# Designing a minibinder against a Synechococcus DUF305 protein

The target was a DUF305 domain-containing protein from unclassified Synechococcus.

Target sequence: MYPVALRPDGDPNSMADLVRMSPEVIAGMRMSGTKPTRENRVQWFLEGMIEHHGGALQMAHEARKNSTNPTILRLAREIIVAQRKEIIDLRKMLQSEGMNKSDYYKFDGLFAL

Starting minibinder: ESLEELVDEIQEITEERLDEIEARADDRTREYTKRGGGDDDDEDDDPTRIIIRALLKFKLISELYSKPFKKIKLHLRRRRRRRR

Predicted complex (target, then binder):
């Protein structure tokens, strides 16, 4: 099985390429995408953080599928447990602001270990 | 005090600490992948090392966000109570 991190691009964040993430997810993970307005800055940030955490789930699961290294397996598990909890909290924050989109649930299929 | 100010604070902290987080991830990765002999080759090409480094970077970034996220949650709880 080919290791997930063998990417030729040299970017320290290159694991994002391993799951073919959209530009929007990558921008959320790096907080460098489309600039928010003053009016939507909080929504933009919370939605971007859901994308960031979803990307972390994707990478952690890919690492688990492609490695038997016990350190990798432990770190990936820790990331999945922590990041899934924060996705739930983030969409609760958005819901308390009147926003509840189906996109906020798109990573729930990755919550299981 | 406002949610907008909290978001700005998180973004500033993240930008200021990114280099520190990357250096910490490198150091921790070297500890996890050390095989007893000090070999100074380009270990950045080692697949295990690359994966561990990326995972540690995400973990350290998540730790950076935990306090700011708690502040946002508390702010939203106060806002909801004041609506009534």
């Amino acid at each position: 099985m080919y290791p997930v991190a063998l990417r030729p691009d040299g970017d320290p964040n290159s694991m994002a390429d391993l799951v073919r993430m959209s530009p929007e997810v990558i921008a959320g993970m790096r907080m460098s995408g489309t600039k928010p307005t003053r009016e939507n800055r909080v929504q933009w940030f919370l939605e971007g953080m859901i994308e960031h955490h979803g990307g972390a789930l994707q990478m952690a699961h890919e690492a688990r599928k492609n490695s038997t290294n016990p350190t990798i397996l432990r770190l990936a598990r820790e990331i999945i447990v922590a990041q899934r909890k924060e996705i739930i909290d983030l969409r609760k924050m958005l819901q308390s602001e009147g926003m509840n989109k189906s996109d906020y649930y798109k990573f729930d299929g990755l919550f299981a270990l | 005090e406002s949610l907008e100010e909290l978001v700005d604070e998180i973004q500033e902290i993240t930008e200021e600490r990114l280099d520190e987080i990357e250096a910490r991830a490198d150091d921790r990765t070297r500890e996890y992948t050390k095989r007893g002999g000090g070999d100074d080759d380009d270990e950045d090409d080692d697949p295990t090392r690359i994966i561990i480094r990326a995972l540690l970077k995400f973990k350290l970034i998540s730790e950076l966000y935990s306090k700011p996220f708690k502040k946002i949650k508390l702010h939203l709880r106060r806002r909801r109570r004041r609506r009534r």

All structures and binding outcomes here were computed, not measured.

## The helices facing target Trp44, Thr71 and Met93

The first trial changed binder Leu3, Gln11 and Tyr65 all to Phe, which seemed to leave predicted affinity lower. Phe11 reached target Met31, Ser32 and Trp44, and Phe65 stayed on Met49, while Phe3 kept target Val42 but lost Glu97. The contacts did not clearly explain the decline. The starting design remained the incumbent, the best so far and the basis for the next trial.

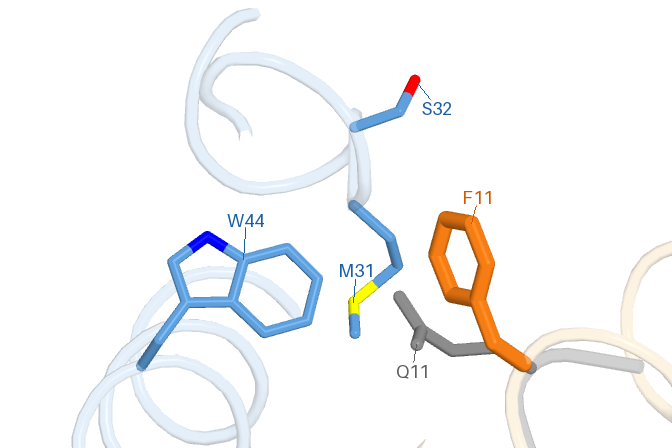
Binder Gln11 (gray) to Phe (orange), with target Met31, Ser32 and Trp44 in blue. Throughout, dashed lines are the polar contacts of just the one model drawn; the text follows the consensus of the predictions, so the two can differ.

Tyr32 to Leu with Pro47 to Asn was predicted to be affinity-enhancing, and both mutations were kept. Leu32 lay on target Thr71 as the tyrosine had, and position 47 had no stable target contact before or after. Contacts offered no explanation, although replacing a proline may have eased the binder's second helix.

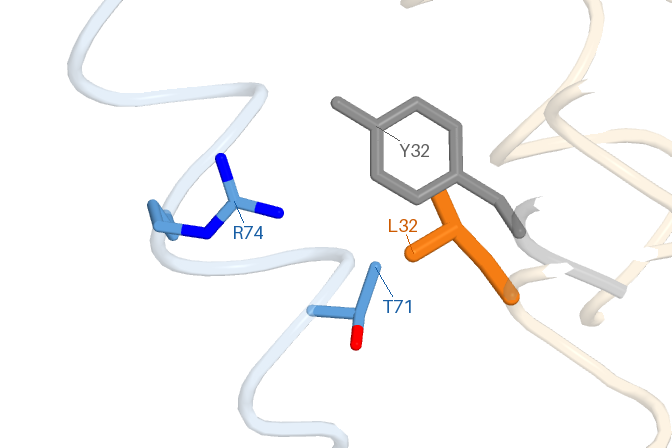
Binder Tyr32 to Leu, beside target Thr71 and Arg74.

Benchmarked against the incumbent, a variant with Lys73 and Leu76 both changed to Val ranked lower for predicted binding. Both valines still met target Met93, but position 73 lost its salt bridge to target Asp89, and position 76 no longer reached Glu97. Valine is short and a poor helix former, and either property could have mattered.

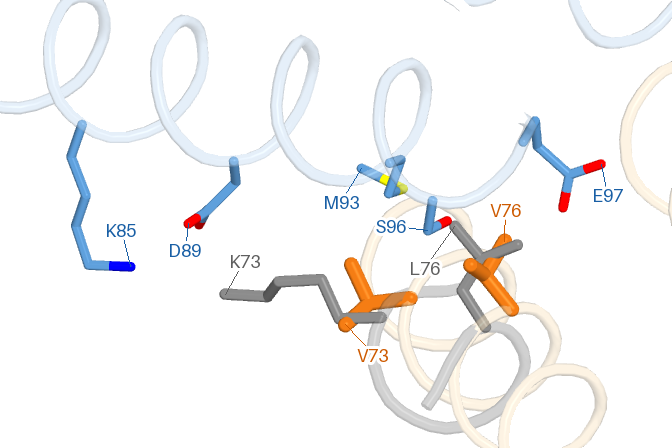
Binder Lys73 and Leu76 to Val, near target Asp89, Met93 and Glu97.

If Leu18 to Ile, Phe69 to Val and Arg80 to Gln were introduced, binding was expected to stay about the same. Val69 kept target Met93 but gave up Met49, Glu86 and Leu90. Meanwhile Ile18 settled against target Arg7 and Gln80 against target Ser96, perhaps offsetting the missing ring. As with every tie, the incumbent stayed.

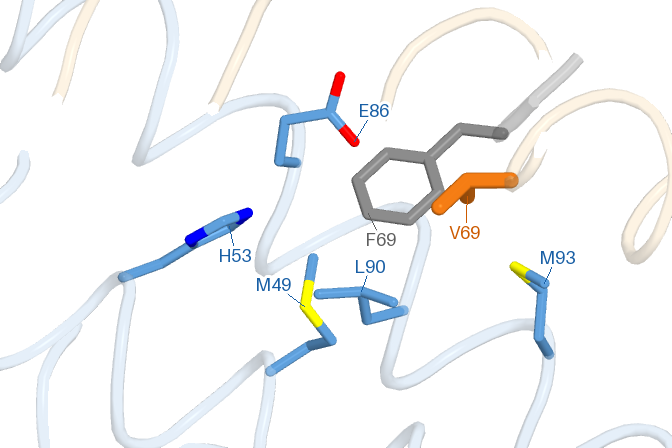
Binder Phe69 to Val, with target Met49, Glu86, Leu90 and Met93.

## The hydrophobic face around target Ile72 and its margins

Ile52 to Ser, Ile61 to Phe and Leu76 to Lys appeared to leave predicted affinity far lower. The variant could not be placed reliably on the target, so only the old contacts offered clues. Ile52 had covered target Thr71 and Ile72, and a small polar serine would plausibly fill that space poorly, though its effect was not isolated.

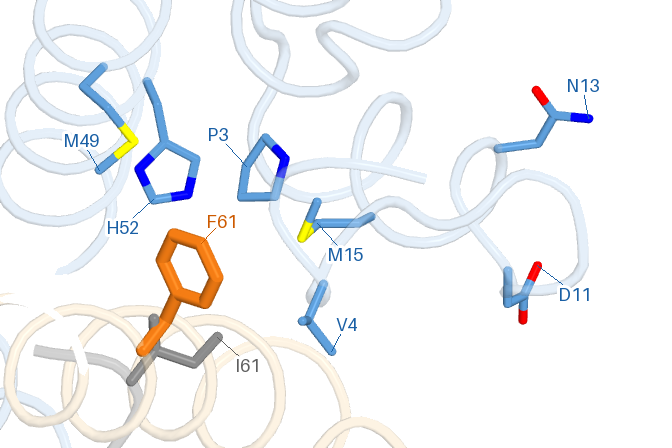
Binder Ile61 to Phe, near target Met15, Met49 and His52.

The computed verdict on Gln11 to Arg, Leu55 to Val and Lys59 to Arg was strongly affinity-reducing. No trustworthy complex emerged. In the incumbent, Gln11 had rested on target Phe45, and Leu55 on target Ile72, Leu75 and Ile79. Placing a charge by the ring or shortening the leucine could each have disturbed hydrophobic packing.

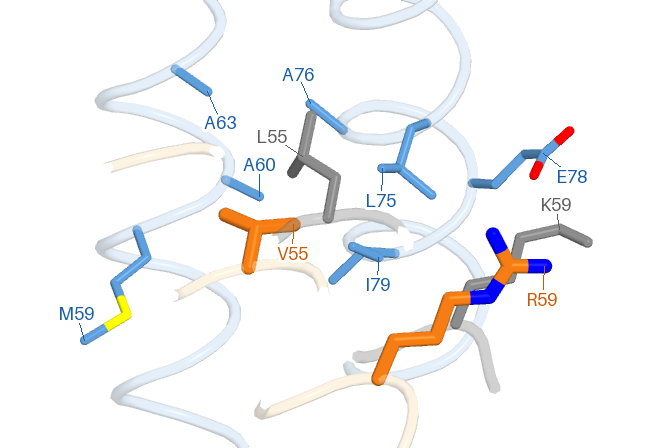
Binder Leu55 to Val and Lys59 to Arg, facing target Leu75, Glu78 and Ile79.

Set against the incumbent, the combination of Leu3 to Ile, Ala54 to Leu and Lys73 to Gly ranked far lower for modelled binding. Ile3 retained target Val42, and Leu54 made fuller contact with target Met59. Gly73, however, lost the salt bridge to target Asp89 and only grazed Met93. Glycine's flexibility may also have loosened the helix.

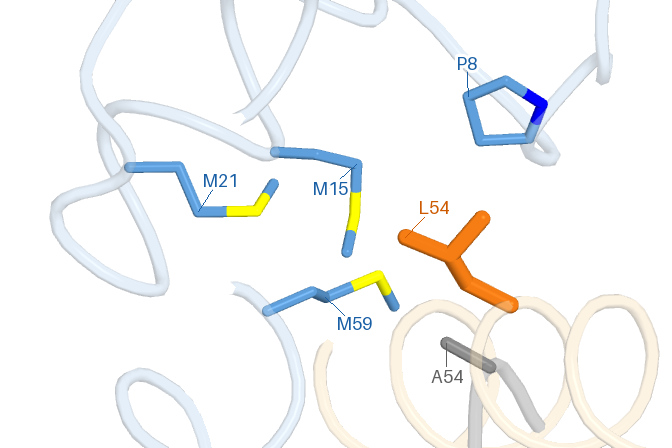
Binder Ala54 to Leu, near target Met15, Met21 and Met59.

With Leu18, Lys57 and Ile61 all changed to Phe, binding was predicted to stay about the same. Three marginal side chains became rings that all met target Met29, and the binder shifted, its Asp19 pairing with target Arg30. Extra contact thus brought no evident gain, and the mutations were dropped.

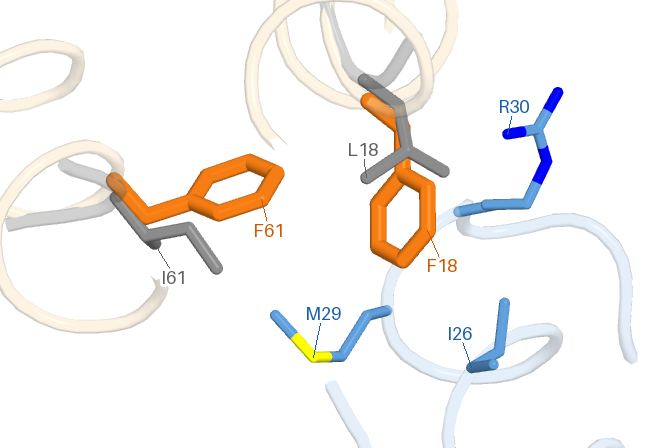
Binder Leu18 and Ile61 to Phe by target Ile26, Met29 and Arg30, with the old binder laid onto the new pose.

Asp8 to Tyr, Leu18 to Ile, Leu32 to Phe and Lys73 to Pro seemed to leave computed affinity much lower. The binder's position became uncertain. The mutations removed the charges that had paired with target Arg41 and Asp89, and proline, lacking a backbone amide hydrogen, may have broken the second helix.

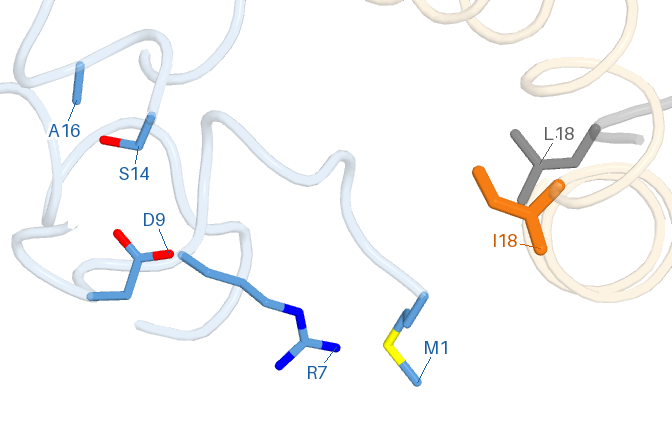
Binder Leu18 to Ile, near target Met1, Arg7 and Asp9.

## The central surface from target Asn69 to Glu86

Glu4 to Pro, Thr48 to Asp, Ile51 to Met and Phe58 to Asp were together classed as affinity-enhancing in the prediction, and all four entered the incumbent. Phe58 had lain against target His52, Ala56 and Met59, whereas Asp58 touched Met59 and Ile79 and hydrogen-bonded to Gln83. Asp48 gained a hydrogen bond to target Asn69, Met51 added target Ala63 to its Ile72 contact, and Pro4 exchanged target Arg41 for Arg38. Giving two target amides polar partners plausibly helped, but no mutation could be credited alone.

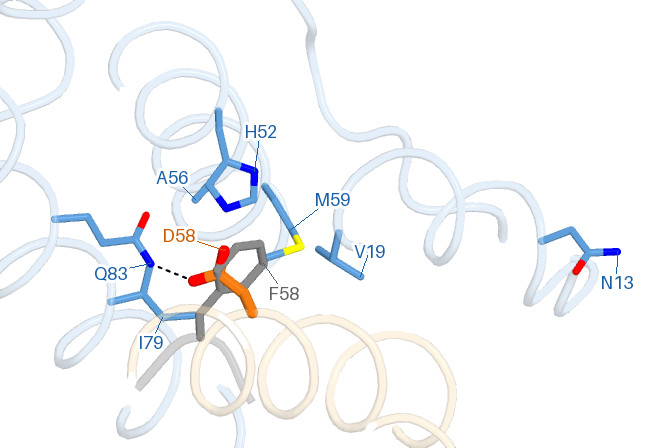
Binder Phe58 to Asp, among target His52, Met59, Ile79 and Gln83.

Gln11 to Ile, Ile61 to Leu and Ser62 to Phe appeared to leave predicted affinity higher, and were carried forward. Ser62 had hydrogen-bonded to target Gln83; in a shifted pose, Phe62 spread across target His53, Ala82, Gln83 and Glu86. That broader packing may have outweighed the lost bond. Ile11 stayed on target Trp44, and Leu61 found no lasting partner.

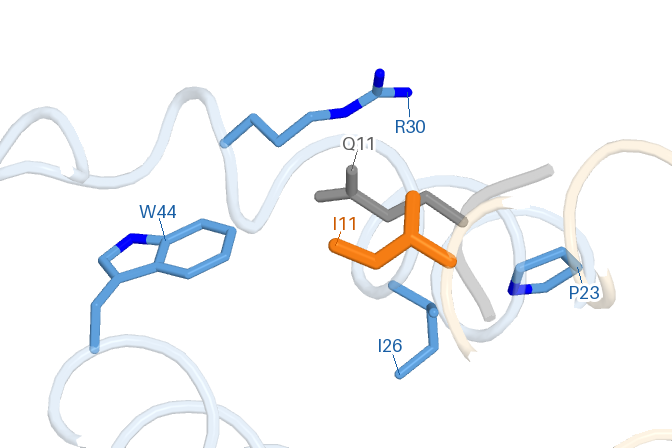
Binder Gln11 to Ile, near target Ile26, Arg30 and Trp44.

Asp8 to Asn, Arg53 to Tyr and Leu55 to Glu were predicted to be severely affinity-reducing. No dependable binding geometry was found. Leu55 had nestled among target Met59, Ile72, Leu75, Ala76 and Ile79, where burying a carboxylate would probably be costly. Asn8 also lacked the charge that had paired with target Arg41, while Arg53 had held no consistent contact.

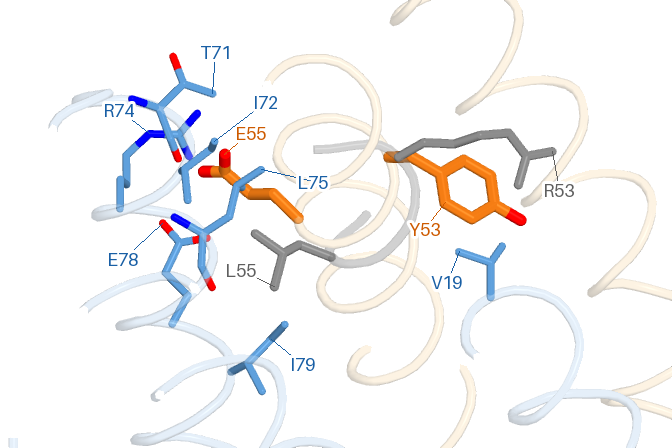
Binder Leu55 to Glu and Arg53 to Tyr, laid onto the earlier design's pose, with target Ile72, Leu75 and Ile79.

Compared with the incumbent, the variant carrying Met51 to Leu, Lys57 to Tyr and Lys59 to Arg ranked lower for predicted binding. The binder moved, Leu51 lost target Tyr2, and Tyr57 picked up target Ala5. Arg59 preserved the salt bridge to target Glu78 but left Leu75 and Ile79 and approached Arg74, suggesting poorer packing and some charge repulsion.

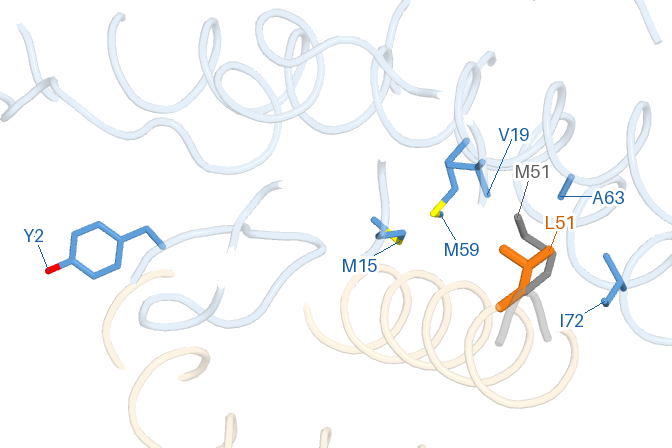
Binder Met51 to Leu, with target Tyr2, Ala63 and Ile72.

If Asp48 to Gln, Leu55 to Ile, Phe69 to Met and Lys73 to Arg were introduced, binding was expected to weaken. Gln48 lost the hydrogen bond to target Asn69, and Ile55 traded target Ile72 for Ala63. Met69 retained only target Glu86, while Arg73 lost target Met93 and the salt bridge to Asp89. The losses were too widespread to assign to one mutation.

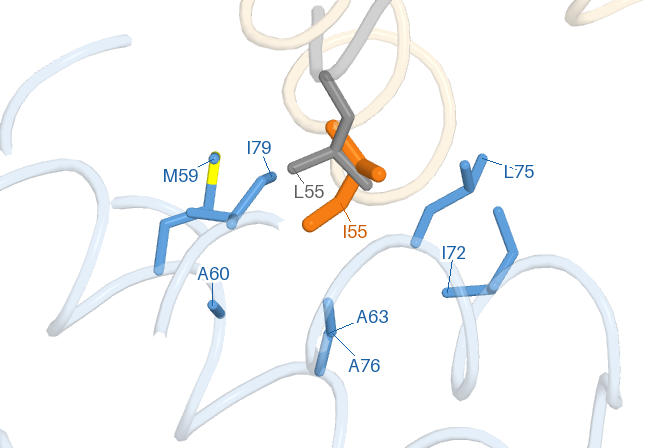
Binder Leu55 to Ile, among target Met59, Ala63, Ile72 and Ile79.

## The two ends of the target helix spanning Thr71 to Glu97

Ala54 to Gly, Leu56 to Ile, Lys57 to Arg and Leu76 to Ile seemed to leave predicted affinity where it was. Despite a shift in pose, Ile56 still met target Leu75, and Ile76 held target Met93 while losing Glu97. Positions 54 and 57 had little or no contact either way, which may explain their tolerance.

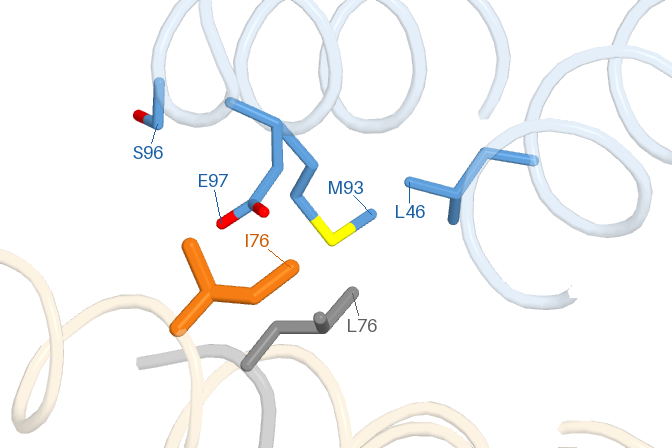
Binder Leu76 to Ile, beside target Met93, Ser96 and Glu97.

The computed verdict on Asp8 to Ala, Pro68 to Ala and Leu76 to Arg was affinity-enhancing, and this variant became the incumbent. Arg76 kept the packing on target Met93 and added a hydrogen bond to Ser96 and a salt bridge to Glu97, as suits a long side chain with a charged tip. Ala68 reached target Phe45 and may have regularized the helix. As the pose adjusted, binder Glu5 paired with target Arg38, and binder Ser66 with target Glu86. The salt bridges to target Arg41 and Asp89 both disappeared, so neither seemed essential.

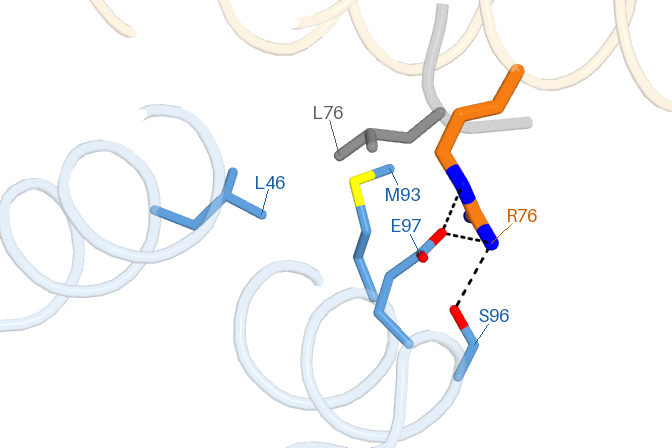
Binder Leu76 to Arg, beside target Met93, Ser96 and Glu97.

Benchmarked against that incumbent, Ile52 to Trp with Arg76 to Asn ranked lower for modelled binding. The shorter Asn76 lost both polar links and only brushed target Met93 and Glu97. Trp52 added target Leu75, but its bulk may have displaced its neighbours: binder Leu55 left target Ile72, binder Leu56 left Leu75, and binder Asp48 lost its bond to Asn69.

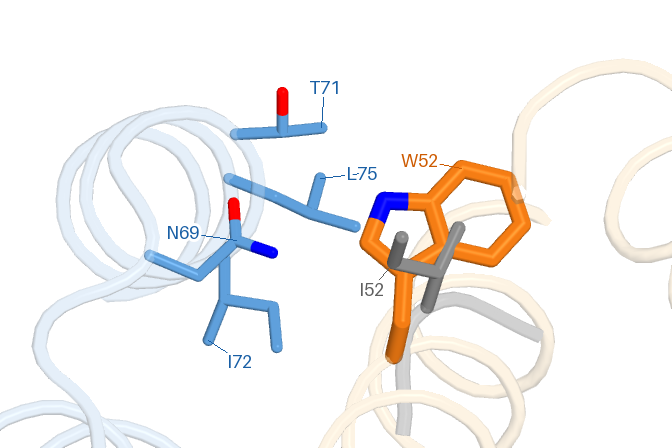
Binder Ile52 to Trp, with target Asn69, Thr71, Ile72 and Leu75.

## The target's amino-terminal segment

With Glu1 to Met, Thr14 to Ile and Tyr65 to Glu introduced, binding was predicted to stay about the same. Glu65 gave up target Phe45 and Met49 but hydrogen-bonded to Tyr2 and His52. Ile14 gained contact with target Tyr2 and Phe45, while binder position 1 stayed free. The gains and losses may have cancelled.

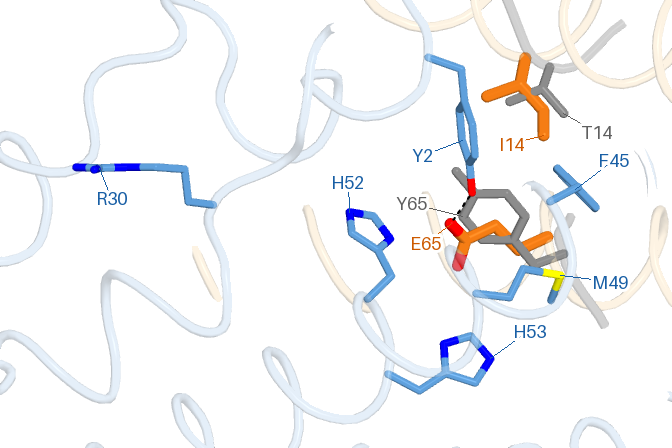
Binder Tyr65 to Glu and Thr14 to Ile, near target Tyr2, Phe45, Met49 and His52.

Ile50 to Arg with Lys70 to Ala was predicted to be affinity-neutral. Neither original side chain had engaged the target consistently. Arg50 merely skimmed target Asp17 and Ala70 stayed clear, so the interface was little altered.

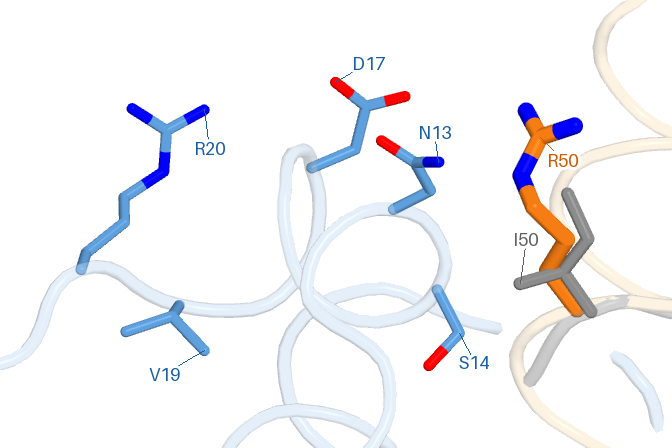
Binder Ile50 to Arg, near target Asp17, Val19 and Arg20.

## The whole interface

The best design was the incumbent formed by adding Ala8, Ala68 and Arg76. It also carried Pro4, Ile11, Leu32, Asn47, Asp48, Met51, Asp58, Leu61 and Phe62, and ranked far above the start for predicted binding, with a confidently modelled interface.

Final minibinder: ESLPELVAEIIEITEERLDEIEARADDRTRELTKRGGGDDDDEDDDNDRIMIRALLKDKLLFELYSKAFKKIKLHRRRRRRRRR

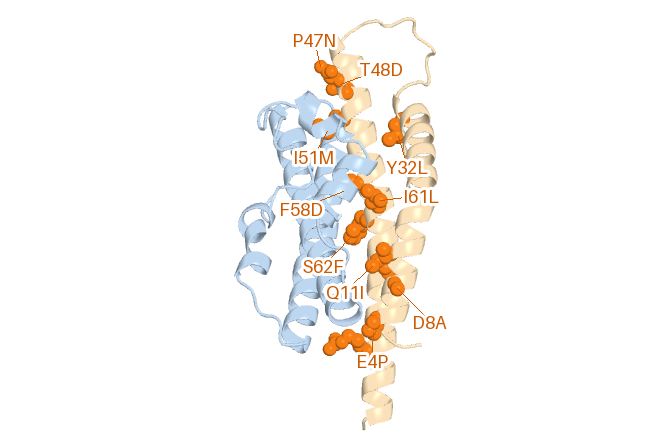
The final complex, with the target pale blue, the binder pale orange and side chains that differ from the start as orange spheres.

The predictions favored a hydrophobic stripe along the binder's second helix, although mutations always came in groups and individual roles remained inferences. Leu55 sat among target Met59, Ile72, Leu75 and Ile79, flanked by binder Met51, Ile52 and Leu56. Farther along, Phe62 covered target His53 and Ala82, and Phe69, which seemed more replaceable, covered target Met49, Leu90 and Met93. On the first helix, aliphatic side chains at positions 3, 7, 10 and 11 met the patch of target Val42, Trp44 and Phe45.

They also favored matched polar partners along that stripe: binder Asp48 for target Asn69, Asp58 for target His52 and Gln83, Lys59 for target Glu78, and Arg76 for target Ser96 and Glu97. They disfavored variants that replaced Leu55 or Lys73, especially with a charge at 55 or a helix breaker at 73, as well as those with serine or tryptophan at 52, arginine at 59, or a short valine or asparagine at 76.